The binder covered one face of a β-sheet in the target, a Cupin 2 conserved barrel domain-containing protein from leotiomyceta. This surface ran from an acidic N-terminal helix, across strands bearing exposed aromatic side chains, to a pocket lined with histidines, tyrosines and aliphatic residues.

Target sequence: MSQDEAERKVREWGFNSVFTWTDRPNAHYPPHTHAGLTTHLILQGSLTLTYPDDEEPTKLVCGPGFRLDVDAHRRHEVWIGESGCTYVIGE

Starting minibinder, 63 residues: QQQMEQAIQQFAQQAFQEAQENGESDKELEKQMEKYLRETGLDSEEARRLLRRLFRRMKEGVF

Here is the predicted structure of the unmutated complex.
């Protein structure tokens, strides 16, 4: 799936602000939040996400083709895989 | 319009990453933005809003 096709798809899902981002291998997002619902469509590479405020937090591994939505105000932490990760983000 | 958005996204991503690596201030990033818009002829209210939205998101943590 091309970047243009992926961005169009995320806009069709109903997100008004859409762009593609590539994180470097092993990048780390410490626990944080966003004010609105965000979607992420993985195009290349992988990442691992956890919700540290859950009663029994688990790690979710996401690879190409996966759609990962993070609810508004839900605190999350992310580790980017060894090959980096490219994803389309919508909010 | 789609080509403009892609060009602005590429610029924003590169400029932000360089600023973080070099410890550059927000003032320096704003200067790079102004230079980019002037040199490319893309200076519009729409382009400025997009650039500032991207920079804000990158500061918060893209993911």
């Amino acid at each position: 799936m091309s970047q243009d096709e992926a961005e169009r798809k995320v806009r069709e899902w109903g997100f008004n602000s859409v762009f593609t981002w590539t994180d470097r291998p092993n990048a780390h997002y410490p626990p944080h939040t966003h004010a609105g619902l965000t979607t992420h469509l993985i195009l290349q590479g992988s990442l691992t996400l956890t919700y540290p405020d859950d009663e029994e937090p688990t790690k979710l591994v996401c690879g190409p083709g996966f759609r990962l939505d993070v609810d508004a105000h839900r605190r999350h932490e992310v580790w980017i895989g060894e090959s980096g990760c490219t994803y389309v983000i919508g909010e | 319009q789609q080509q403009m958005e892609q060009a602005i996204q590429q610029f924003a991503q590169q400029a932000f990453q360089e600023a973080q690596e070099n410890g550059e201030s927000d003032k320096e990033l704003e200067k790079q933005m102004e230079k980019y818009l002037r040199e490319t002829g893309l200076d519009s209210e729409e382009a400025r809003r997009l650039l500032r939205r991207l920079f804000r998101r990158m500061k918060e943590g893209v993911f």

All structures and binding outcomes described here were predicted computationally, and none was measured in an experiment.

In the starting model, binder helix 1 lay along the target's N-terminal helix and the strand carrying F19 and W21. Binder helix 3 crossed the same aromatic residues and reached target H34 and E91, and the binder's C-terminal loop entered the pocket. Each mutant was made from, and compared with, the best design up to that point, called the parent. All replacements were in the binder.

## Mutant 1: E5L and R57N

In helix 1, E5 formed a salt bridge with target R11. In helix 3, R57 lay against target F19 and H34, hydrogen-bonded to H34 and paired with E91. With leucine and asparagine in their places, predicted binding was weaker, and the parent was kept. The mutant could not be placed reliably on the target. Loss of the charge pairs was a plausible cause, but the effects of the two replacements could not be separated.

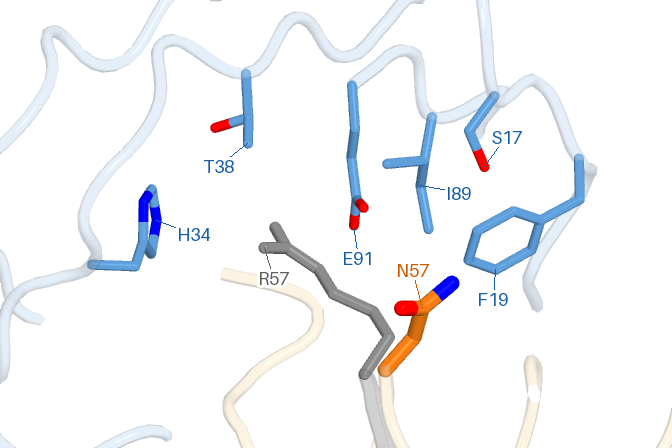
R57N is shown with target F19, H34 and E91, with the old side chain in gray, the new one in orange and target residues in blue. Each close-up shows one of several predicted models, with close polar atoms joined by dashes; only those that persist from model to model count as bonds in the text.

## Mutant 2: F63L

The terminal F63 sat in the pocket among target Y29, H40, L47, L68, V78 and Y87, with its backbone hydrogen-bonded to H34 and H76. Its replacement by leucine was computed to be unfavorable and was not retained. No dependable model of the complex emerged. Since leucine is also nonpolar, the result suggested that hydrophobicity alone did not satisfy the pocket.

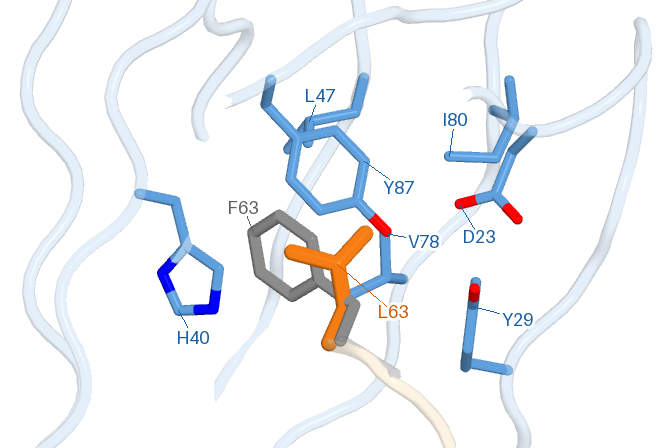
F63L is shown among target Y29, H40, L47, V78 and Y87.

## Mutant 3: Q6R

Q6, in helix 1, made a hydrogen bond to target D4 and was replaced by arginine. Predicted affinity increased, and this mutant became the parent. R6 formed salt bridges with target D4 and E7, so a long, positively charged side chain probably suited this acidic patch better than a neutral amide.

Farther along the helix, binder Q17 gained a hydrogen bond to the backbone of target T22, and binder E21 met target R24. Binder Q9 and L54 lost their packing against target F19, and binder R57 lost its hydrogen bond to target H34.

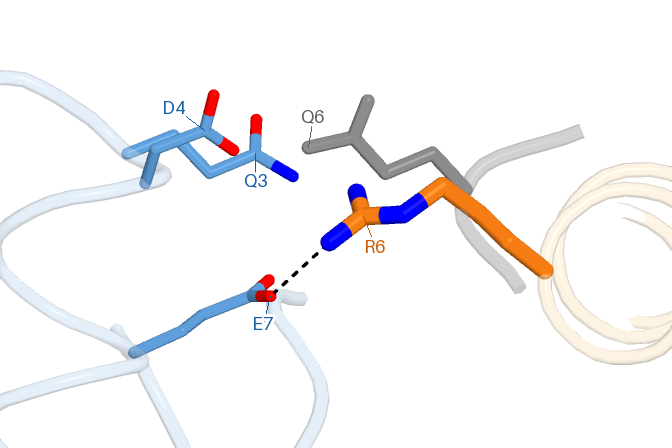
Q6R is shown beside target Q3, D4 and E7.

## Mutant 4: R6F and Q13F

Phenylalanine replaced both R6, which paired with target D4 and E7, and Q13, which rested on target W21 and hydrogen-bonded to the backbone of T20. Predicted affinity fell sharply, and neither replacement was kept. The binder's position was too uncertain to assign contacts. Phenylalanine can supply neither the charge nor the side-chain hydrogen bond, so either replacement could have contributed.

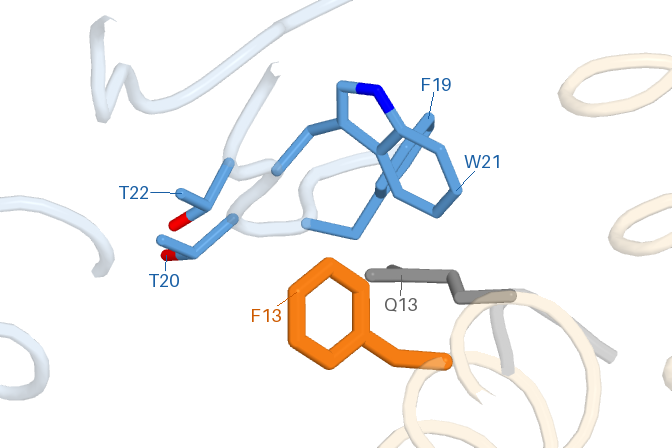
Q13F is shown against target F19, T20, W21 and T22.

## Mutant 5: R6E

This replacement reversed the charge of R6, the partner of target D4 and E7. Predicted binding was much weaker, and arginine stayed. Although no reliable pose was obtained, repulsion between the new glutamate and the target's carboxylates was the likely explanation.

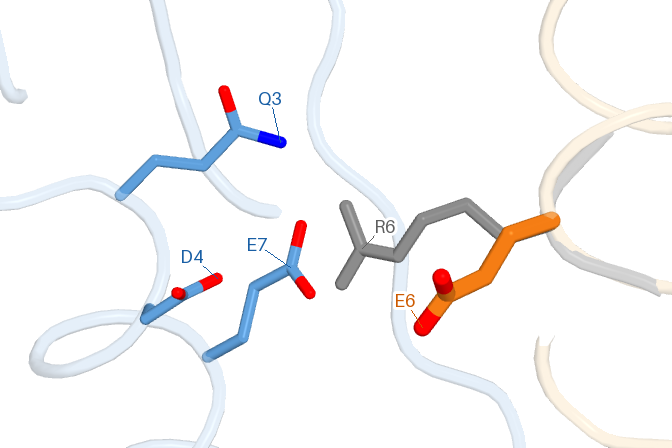
R6E is shown near target Q3, D4 and E7, with the mutant superimposed on the parent's pose.

## Mutant 6: Q9L and R57V

Q9, in helix 1, only grazed target F19, whereas R57 lay against target E91 and formed a salt bridge with it. The combination of leucine at 9 and valine at 57 was computed to be unfavorable, leaving the parent unchanged. The complex was not modelled with confidence. Valine removed a charge and is a poor helix former, which may have mattered, although a contribution from Q9L could not be excluded.

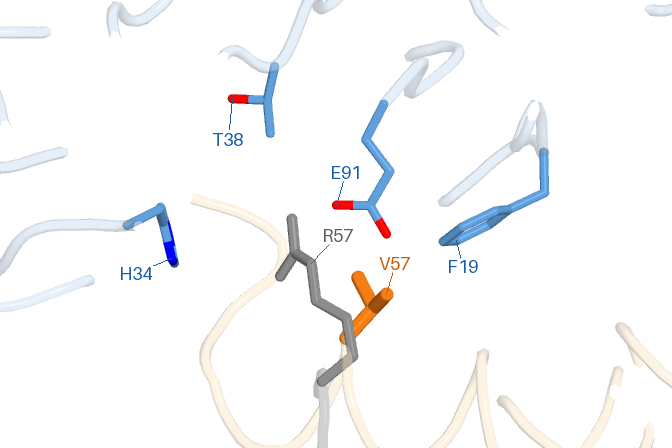
R57V is shown with target F19, H34, T38 and E91.

## Mutant 7: Q17N

Q17, in helix 1, contacted target W21 and hydrogen-bonded to the backbone of T22. When it was shortened to asparagine, predicted affinity decreased, and the mutant was set aside. N17 lacked the hydrogen bond and scarcely reached W21, although binder R57 regained packing and a hydrogen bond with target H34. The shorter amide apparently could not span the gap to the target strand in this parent.

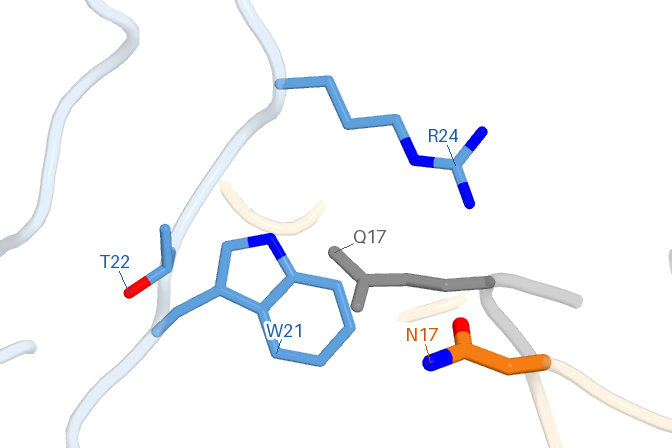
Q17N is shown beside target W21, T22 and R24.

## Mutant 8: Q13N and F16Y

Both replacements lay in helix 1, where Q13 touched target W21 and hydrogen-bonded to the backbone of T20, and F16 made only marginal contact with W21. Predicted binding was stronger, and both were carried forward.

N13 stayed against target W21 but bonded to the backbone of T22, and Y16 settled onto W21. Binder Q9 and L54 recovered contact with target F19, while binder Q17 lost its packing on W21. The helix may have seated better along the strand, but neither replacement could be credited alone.

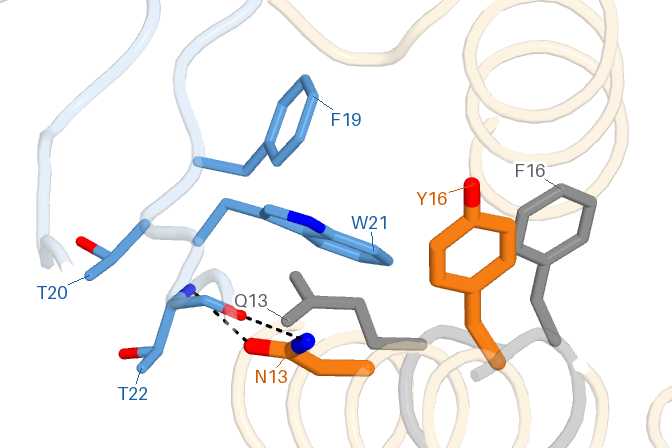
Q13N and F16Y are shown along target F19, T20, W21 and T22.

## Mutant 9: V62Y

In the C-terminal loop, V62 nestled among target F19, W21 and Y29. Tyrosine at this position was computed to be highly unfavorable, so valine was retained. The prediction gave no trustworthy arrangement of the two chains. The space between the target's rings was probably too small for a large aromatic side chain.

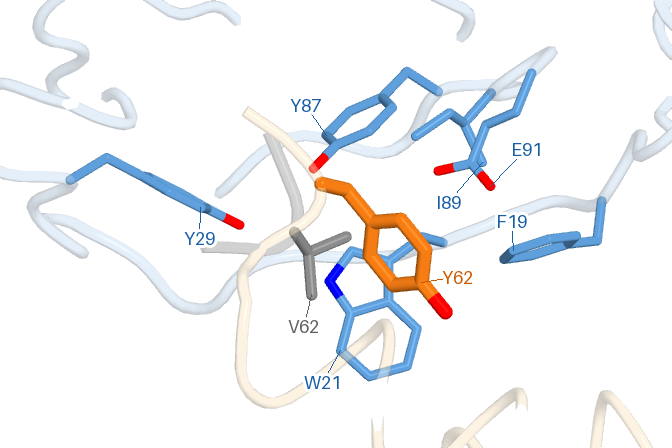
V62Y is shown among target F19, W21, Y29 and Y87.

## Mutant 10: G61N

Asparagine replaced G61, a loop residue whose backbone hydrogen-bonded to target H34. Predicted affinity fell steeply, and the parent was kept. N61 contacted target Y29 and H32, but the backbone bond disappeared, as did a hydrogen bond from binder E60 to H34. Glycine may have permitted a turn into the pocket that a side chain disturbed.

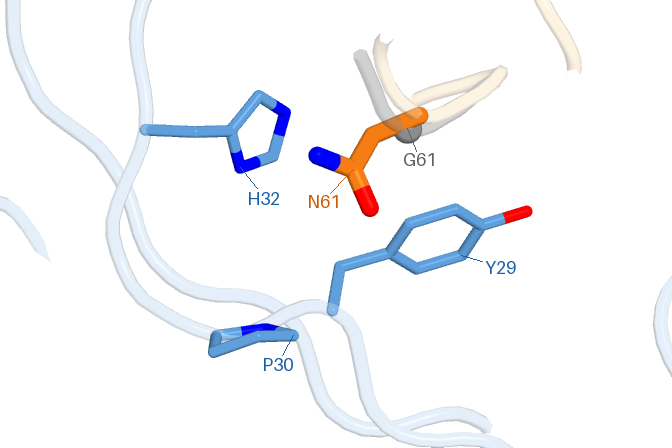
G61N is shown next to target Y29, P30 and H32.

## Mutant 11: R53Y and F63V

R53, in helix 3, hydrogen-bonded to target S17 and paired with E91, while F63 occupied the pocket. With tyrosine at 53 and valine at 63, predicted affinity rose, and the double mutant became the parent.

Y53 lay across target S17, F19 and E91 and hydrogen-bonded to E91. V63 kept the pocket contacts except that with target L68, and added a backbone hydrogen bond to H32. Binder R57 also bonded to target H34, and binder V62 reached target Y87. Broader packing by tyrosine, a better seated terminus, or both could have accounted for the gain.

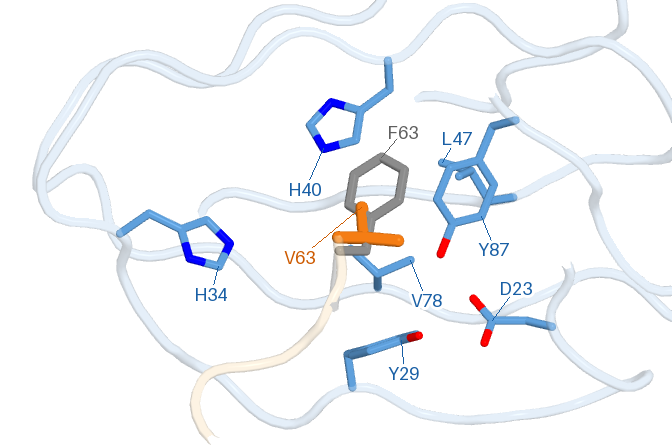
F63V is shown among target Y29, H34, H40, L47, V78 and Y87.

## Mutant 12: L54D

L54, in helix 3, rested against target F19. Aspartate at this position gave weaker predicted binding and was not adopted. The binder took up a different pose, in which D54 had no consistent contact with the target. A carboxylate is costly to remove from water and was probably a poor substitute for leucine beside an aromatic ring.

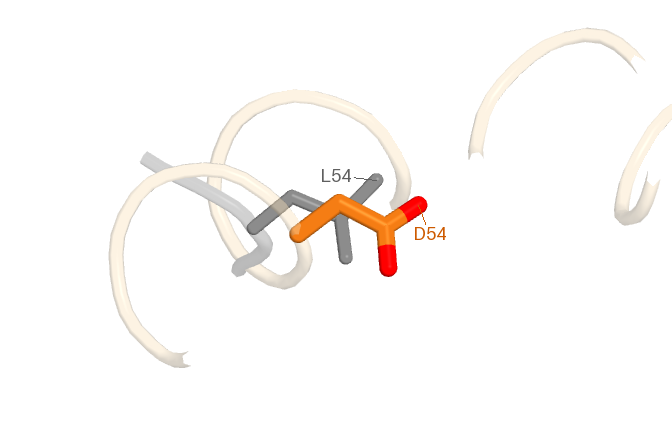
L54D is shown with the parent superimposed on the mutant's pose and no target residue near enough to be drawn.

## Mutant 13: E60R

E60, at the end of helix 3, hydrogen-bonded to target H34. Its replacement by arginine caused a large decrease in predicted affinity, and glutamate was retained. R60 merely brushed target H32 and H34. Binder Y16 and Y53 lost packing with target W21 and S17, respectively, and the salt bridge from binder R56 to target E91 broke. Exchanging a hydrogen-bond acceptor for another positive charge near binder R56 and R57 may have unsettled the wider interface.

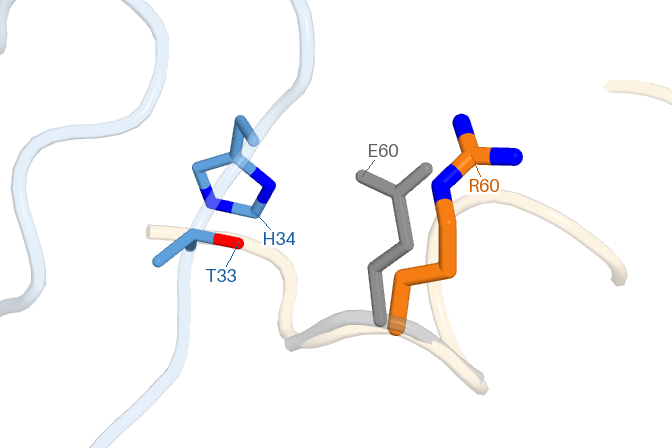
E60R is shown beside target T33 and H34.

## Mutant 14: R6M

Methionine, long and flexible but uncharged, replaced the arginine that bridged target D4 and E7. Predicted binding was far weaker, and the parent stood. M6 made only glancing contact with target Q3, suggesting that side-chain length could not substitute for positive charge.

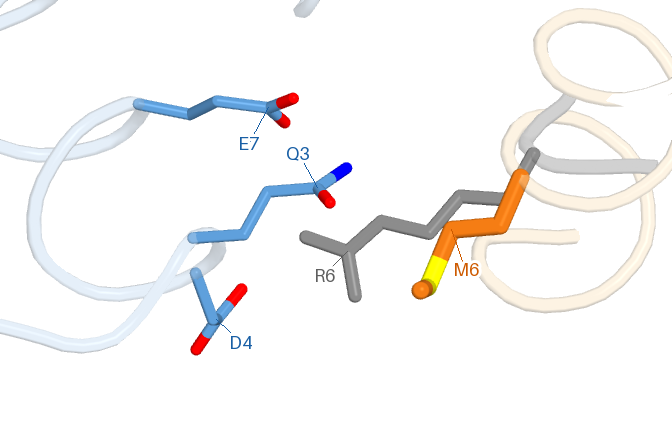
R6M is shown with target Q3, D4 and E7.

## Mutant 15: E21M and Y53W

E21, in helix 1, lay against target R24 in a salt bridge, and Y53 covered target S17, F19 and E91. Methionine and tryptophan at these positions were together computed to be unfavorable, and neither was kept. W53 preserved the tyrosine's contacts, including the hydrogen bond to E91, and binder R57 gained packing with target H34, but M21 hardly reached R24. The lost salt bridge was the more evident explanation, though it was not tested separately.

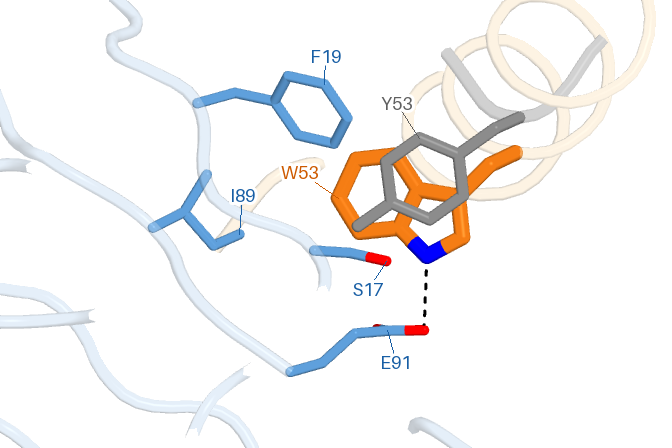
Y53W is shown against target S17, F19, I89 and E91.

## Mutant 16: R6F

Here phenylalanine replaced R6, still paired with target D4 and E7, without any accompanying change. Predicted affinity decreased greatly, so R6 remained. The binder could not be confidently positioned. As with glutamate and methionine, the likely cause was loss of charge complementarity with the acidic helix.

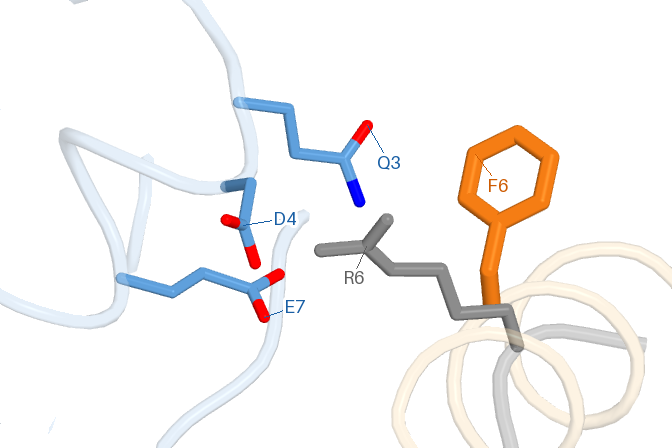
R6F is shown near target Q3, D4 and E7.

## Mutant 17: V63L

V63 contacted target Y29, H40, L47, V78 and Y87, and its backbone hydrogen-bonded to H32, H34 and H76. With leucine, predicted binding was much weaker, and valine was kept. L63 touched the same side chains but lost the bond to H32. Because leucine had also fared worse than the larger phenylalanine, shape seemed a likelier cause than size, although the modest change in contacts did not fully explain so large an effect.

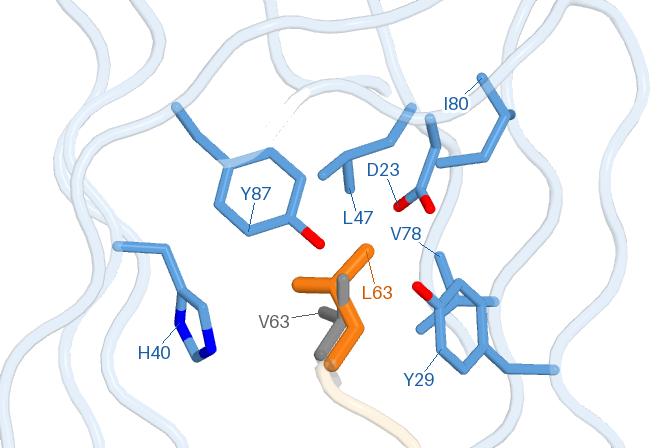
V63L is shown among target Y29, H40, L47, V78 and Y87.

## Mutant 18: Q17N

In this parent, Q17 hydrogen-bonded to the backbone of target T22 and lay against R24. On replacement by asparagine, predicted affinity increased, and the mutant was adopted. N17 kept both interactions, and binder E60 gained packing with target H34.

The same replacement had broken the T22 bond in mutant 7. The intervening changes, perhaps the nearby Q13N and F16Y, may have brought the strand within reach of the shorter amide, though the contacts did not clearly show why it was now preferred.

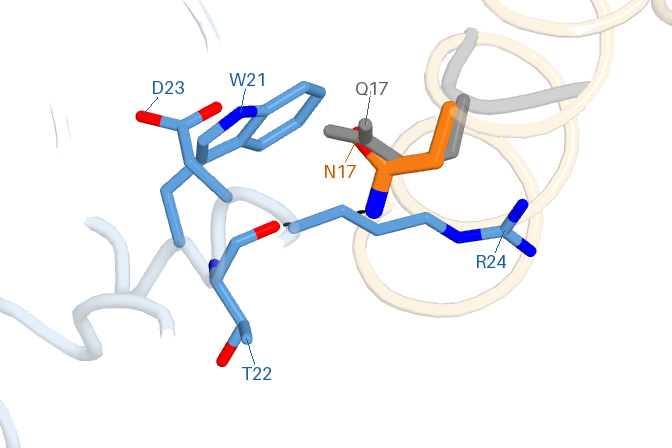
Q17N is shown beside target W21, T22, D23 and R24.

## Final design

Mutant 18 was the best design overall. It carried Q6R, Q13N, F16Y, Q17N, R53Y and F63V, its interface was modelled with confidence, and its predicted binding was far stronger than that of the starting design.

Final sequence: QQQMERAIQQFANQAYNEAQENGESDKELEKQMEKYLRETGLDSEEARRLLRYLFRRMKEGVV

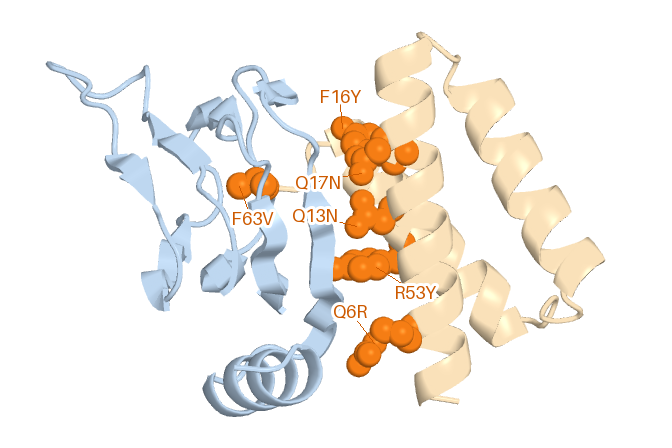
The final complex is shown with the target in pale blue, the binder in pale orange and the side chains that differ from the start as orange spheres.

## What the predictions favored

Along binder helix 1, the clearest preference was for a positive charge at position 6, opposite target D4 and E7. Arginine was favored over glutamine, and acidic or nonpolar replacements greatly weakened predicted binding. The best design met target W21 with N13 and Y16, bonded to the backbone of target T22 through N13 and N17, and paired E21 with target R24. The preferred amide length at position 17 depended on the rest of the binder.

In helix 3, the predictions favored leucine over aspartate at 54, against target F19, and glutamate over arginine at 60, beside target H34. Tyrosine at 53 and arginines at 56 and 57 engaged target E91. Support for these was less direct, because 53 and 57 were changed only in double mutants and 56 was never varied.

At the pocket, the predictions favored a compact terminus: glycine at 61, valine at 62 among the target's aromatic rings, and valine at 63 with its backbone bonded to target H32, H34 and H76. They disfavored asparagine at 61, a bulky ring at 62 and, in both parents tested, leucine at 63.